Our target is a bacterial nitrate reductase molybdenum cofactor assembly chaperone.

Here is its sequence: MSRFIVGNTFEQLAALLSHPHFNFLDLAQALAETVESKHATRHIRAFLKEVEWLTITDLQELYSKTFDLNPVTSPALSVHLFGVESFKRSHLMVGLLDMYRNASYVSTGESADHMSTVIGFLPCASPVDRKELSTYVILPGLTKMADFLASKNNHYAHLLRAACEIVETEAGKETAYA

And here is our starting minibinder: MTEKEINKEKEKFLEKFKKEVEKALKEGKITKEQADKLLDEFWARTNIMFFANDGKMSSESYEEGLKLIDEYN

All the structures and binding outcomes that follow are computed estimates, and none has been measured.

We begin with two binder edits, Phe51Val and Ser61Asn: predicted binding holds. In helix 2, the smaller valine gives up target Phe87 but finds Phe82 and Leu92, while in helix 3 the asparagine loses serine's hydrogen bond to target Glu132. Gains and losses may simply cancel. The starting design remains the template, our best design so far.

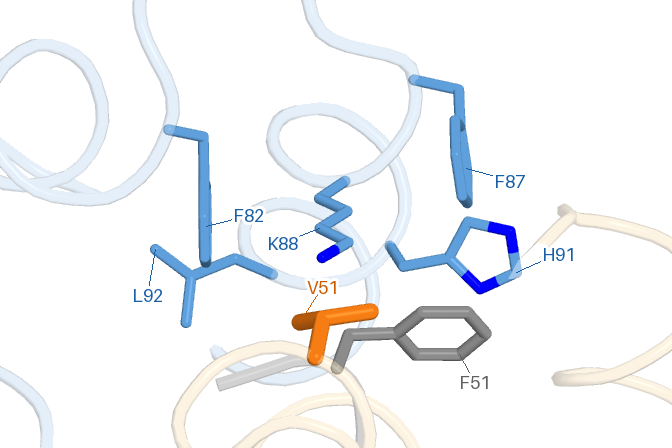
Phe51Val is shown with the old side chain gray, the new one orange, and target residues including Phe82, Phe87 and Leu92 blue. Dashes in these pictures mark polar contacts in a single prediction; the text counts only contacts that most of the models share.

According to the prediction, our next step, Glu41Ile with Arg45Gln, makes the binder far worse at holding the target. Position 41 only grazes target Asn102 either way. Arg45, also in helix 2, lies against target Met99 and Val128 and forms a salt bridge with Asp129. Neutral glutamine manages just a hydrogen bond to that aspartate, so it is the likelier culprit.

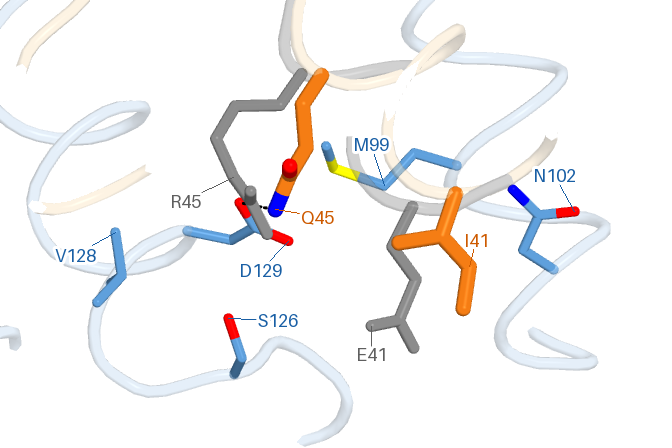
Arg45Gln and Glu41Ile appear with target Met99, Asn102, Val128 and Asp129.

What Asn7Leu does to predicted binding is improve it. This helix 1 position hardly reaches target His91 before or after, so the contacts don't explain the gain. Leucine favors helices more than asparagine does and may steady this one. It joins the template.

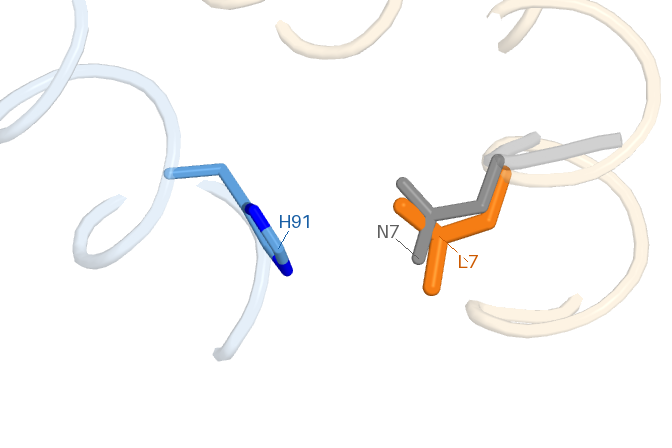
Asn7Leu is drawn with target His91.

When Trp43Tyr is introduced into the template, modelled binding is essentially unchanged. Either aromatic ring, projecting from helix 2, merely brushes target Asp98, so little changes at the interface. We keep tryptophan.

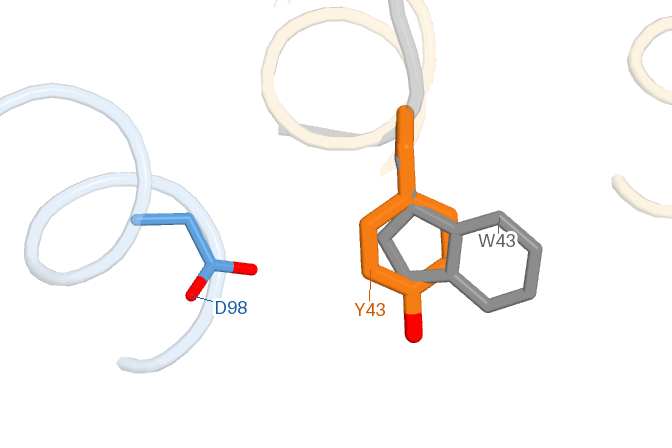
Trp43Tyr appears with target Asp98.

Now take Arg45Phe: predicted binding worsens sharply. The ring rests against target Val128 and Glu132 but cannot pair with Asp129. Binder Asp40 and Ser61 also lose their hydrogen bonds to the target, and a new salt bridge from binder Glu64 to target Lys131 apparently cannot compensate. Arginine stays.

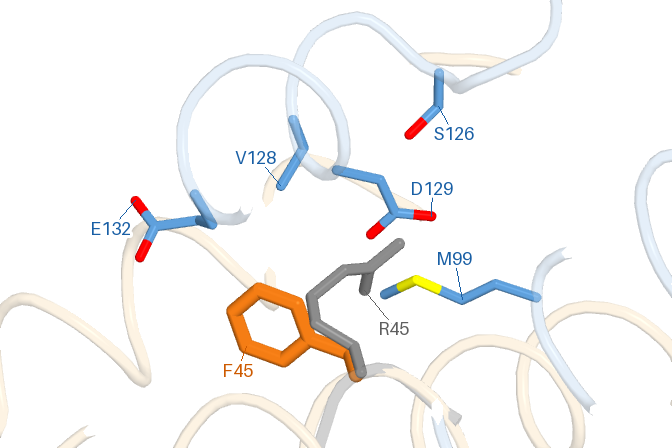
Arg45Phe is shown with target Val128, Asp129 and Glu132.

By our calculation, Asn47Glu with Leu68Glu makes the binder better at holding the target. Asn47 only skims the surface from helix 2, whereas the longer glutamate hydrogen-bonds to target His91 and settles against it and Gly95. In helix 3, position 68 goes from no lasting contact to a light touch on target Ser126 and Val128. The contacts point toward Glu47, though this step cannot separate the edits. Both enter the template.

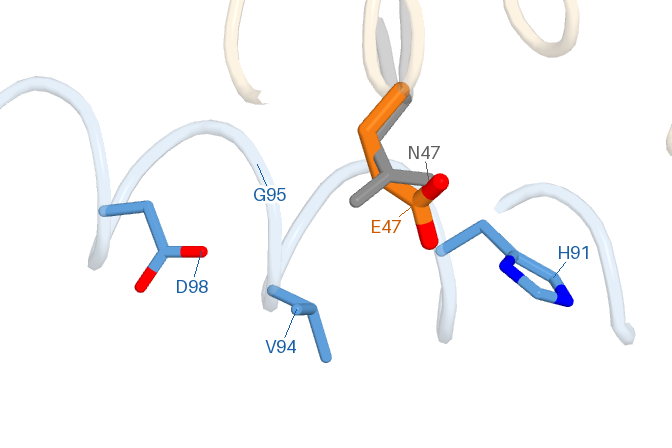
Asn47Glu appears with target His91, Val94, Gly95 and Asp98.

What Arg45Tyr does to expected binding is reduce it greatly. Tyrosine leans on target Glu132 and hydrogen-bonds to it, but arginine's contacts with Val128 and Asp129 are gone. A hydrogen bond to a nearby acid seems a poor substitute for the salt bridge, and the template stands.

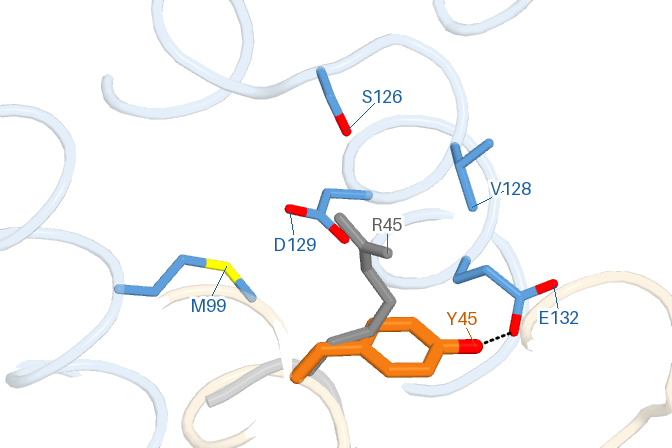
Arg45Tyr is drawn with target Val128, Asp129 and Glu132.

When Arg45Tyr, Glu47Ser, Ile48Leu and Ala52Leu go into helix 2 together, predicted binding is much weaker. The model cannot place this variant reliably, so we know only what is at risk: the salt bridge to target Asp129, the hydrogen bond to His91, and isoleucine's fit among target Leu92, Leu96, Met99 and Leu133. We cannot apportion blame, and the variant is dropped.

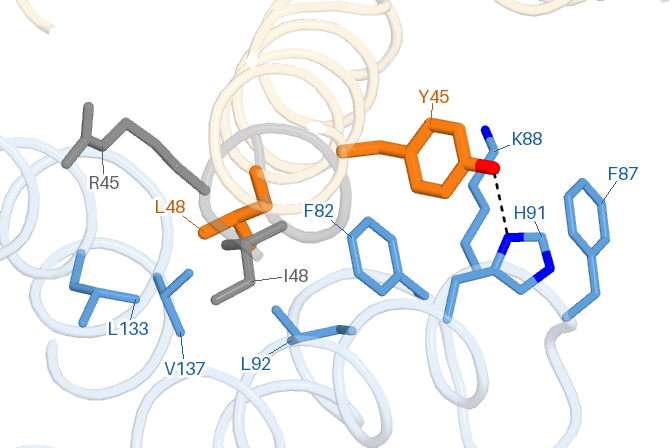
Ile48Leu and Arg45Tyr appear with target residues including His91, Leu92 and Leu133.

The next step pairs Arg45Tyr with Met49Gly: computed binding falls steeply. Again there is no trustworthy bound structure. Besides losing arginine's charge, we remove the side chain that lies against target Glu132 and Tyr136, and glycine may loosen helix 2. Neither edit is kept.

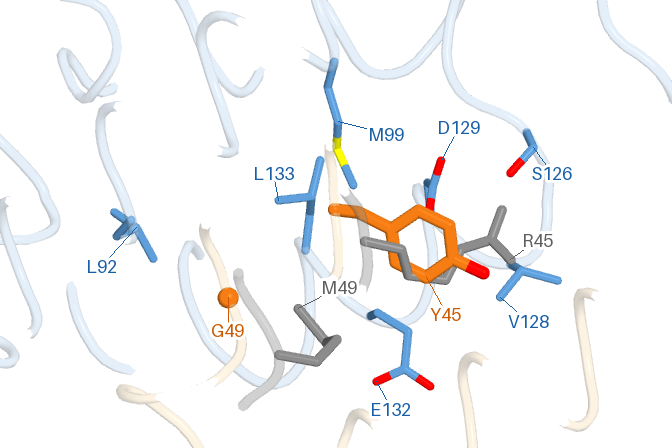
Arg45Tyr and Met49Gly are laid onto the template's pose, with target Val128, Asp129 and Glu132.

According to the model, Trp43Pro leaves the binder far worse at holding the target. In the current template, Trp43 sits against target Val94 and Asp98, and proline keeps neither contact. Proline also lacks the backbone hydrogen that a helix uses for bonding, so it probably disturbs helix 2. Tryptophan remains.

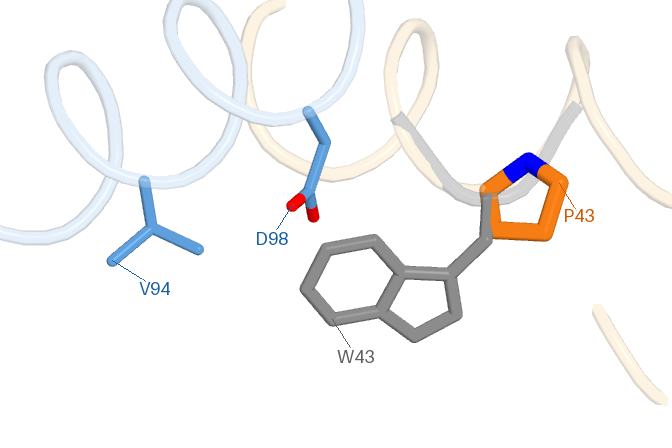
Trp43Pro is shown with target Val94 and Asp98.

What do Phe50Leu, Ala52Leu, Tyr62Trp and Glu64Asp do together? They improve predicted binding. Where Ala52 scarcely reaches the target, leucine extends from helix 2 to Leu81, Phe82 and Tyr136, a hydrophobic patch that should suit it. In helix 3, Asp64 keeps the contact with target Val128 and gains a salt bridge to Lys131, although it sits near the like-charged Glu132. Positions 50 and 62 make no lasting target contact before or after. Leu52 and Asp64 are plausible contributors, but neither is tested alone, and all four edits carry forward.

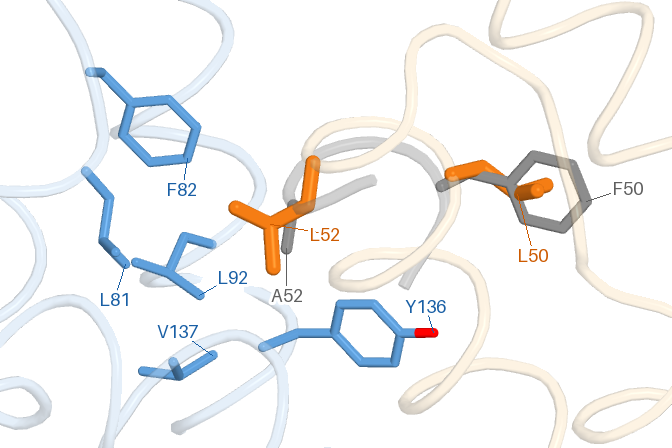
Ala52Leu and Phe50Leu appear with target Leu81, Phe82 and Tyr136.

When we introduce Glu3Asp, Ile6Phe, Arg45His and Asn53Arg, binding is expected to be far weaker. Binder Ile6 and Asn53 make only glancing contacts, but Glu3, in helix 1, hydrogen-bonds to target His91, and Arg45 pairs with target Asp129. A shorter acid and a mostly neutral histidine might sustain neither bond, though the variant's placement is too uncertain to tell. The template is unchanged.

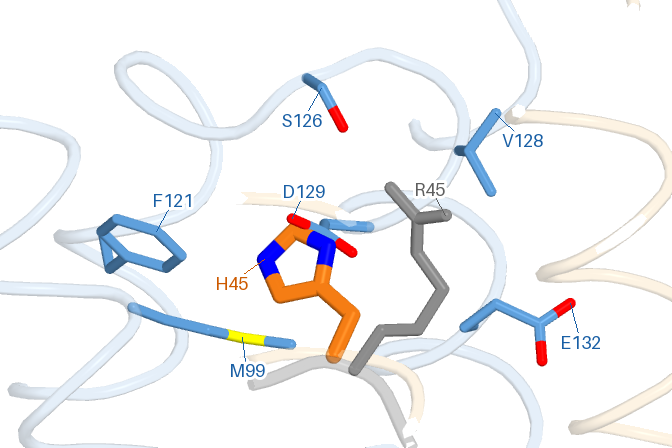
Arg45His is laid onto the template's pose, with target Val128, Asp129 and Glu132.

Now consider Trp43Phe with Glu47Met: predicted binding worsens. The smaller ring loses target Val94 and only grazes Asp98. Methionine still lies against target His91 and Gly95, but gives up glutamate's hydrogen bond and its own contact with Val94. Either edit could account for the decline, and we keep neither.

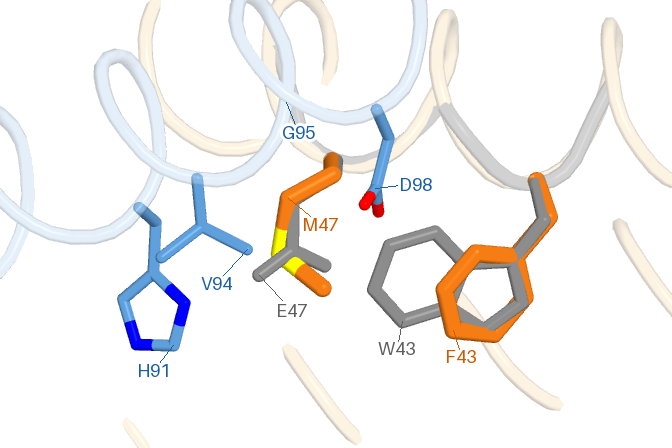
Glu47Met and Trp43Phe are drawn with target His91, Val94, Gly95 and Asp98.

The prediction says that Glu3Arg, Met49Gln, Phe51Leu and Asp54Glu make the binder much worse at holding the target. All four alter contacting residues: Glu3 and Phe51 meet target Phe87 and His91, Met49 meets target Glu132 and Tyr136, and Asp54, in a loop, pairs with target Lys88. Reversing a charge or losing hydrophobic surface could each hurt, but without a dependable structure we cannot say which does. We set this variant aside.

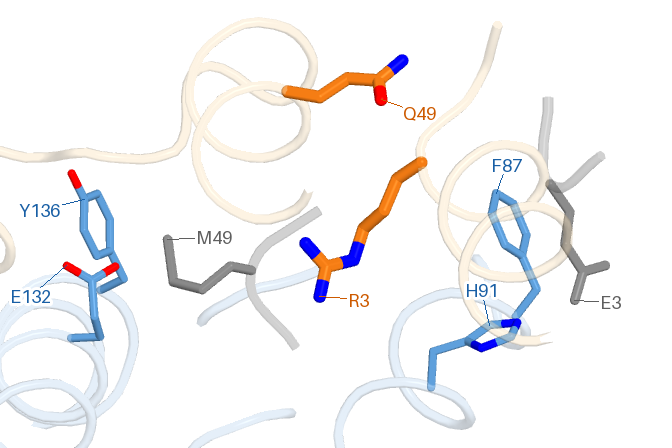
Glu3Arg and Met49Gln are laid onto the template's pose, with target Phe87, His91, Glu132 and Tyr136.

What Glu47Asp with Glu68Ser does to modelled binding is reduce it severely. Aspartate, one carbon shorter, loses the hydrogen bond to target His91 and puts its charge near Asp98, which should repel it. Serine loses the hydrogen bond that Glu68 now makes to target Ser126, and binder Trp43 lets go of target Val94 and Asp98. Reach seems to matter, though the two edits are not separated. The template stays.

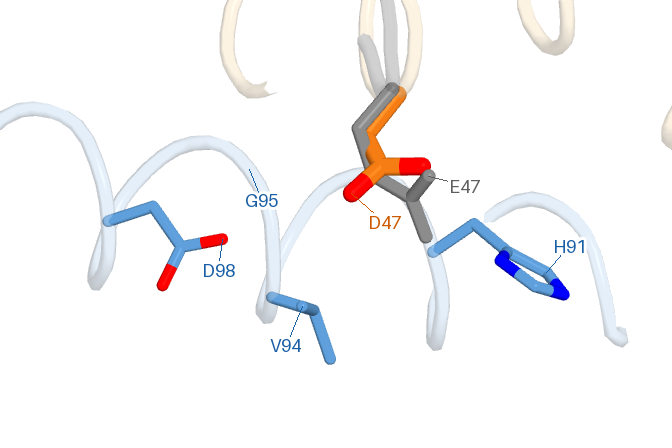
Glu47Asp appears with target His91, Val94, Gly95 and Asp98.

That template is our best design overall, and it is predicted to bind far better than the start, with a confidently modelled interface. It carries Asn7Leu, Asn47Glu, Phe50Leu, Ala52Leu, Tyr62Trp, Glu64Asp and Leu68Glu.

Here is its sequence: MTEKEILKEKEKFLEKFKKEVEKALKEGKITKEQADKLLDEFWARTEIMLFLNDGKMSSESWEDGLKEIDEYN

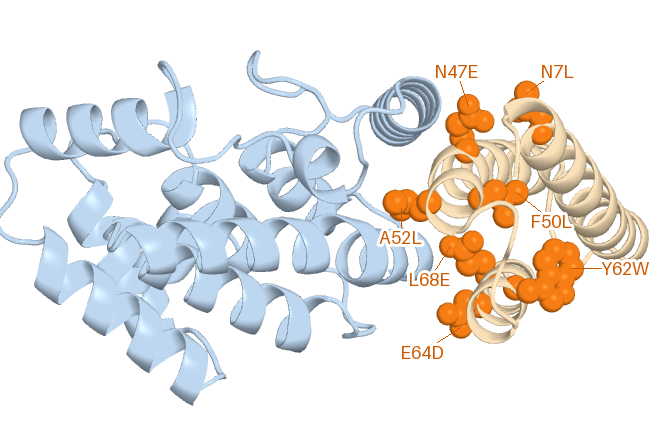
The whole final complex has the target in pale blue, the binder in pale orange, and side chains that differ from the start as orange spheres.

So what does this target want? The predictions favor an interface carried by helix 2. The clearest preference is arginine at 45, facing target Asp129, since every variant that replaces it fares far worse. At 47 they favor glutamate, long enough to hydrogen-bond to target His91, and at 43 a large aromatic ring near target Val94 and Asp98.

With less certainty, because the edits come in groups, they favor hydrophobic side chains at 48, 49 and 51, leucine at 52 against target Leu81, Phe82 and Tyr136, and acidic residues at 64 and 68 facing target Lys131 and Ser126. They caution against giving up the positive charge at 45, putting proline at 43, and shortening 47 or removing its ability to hydrogen-bond.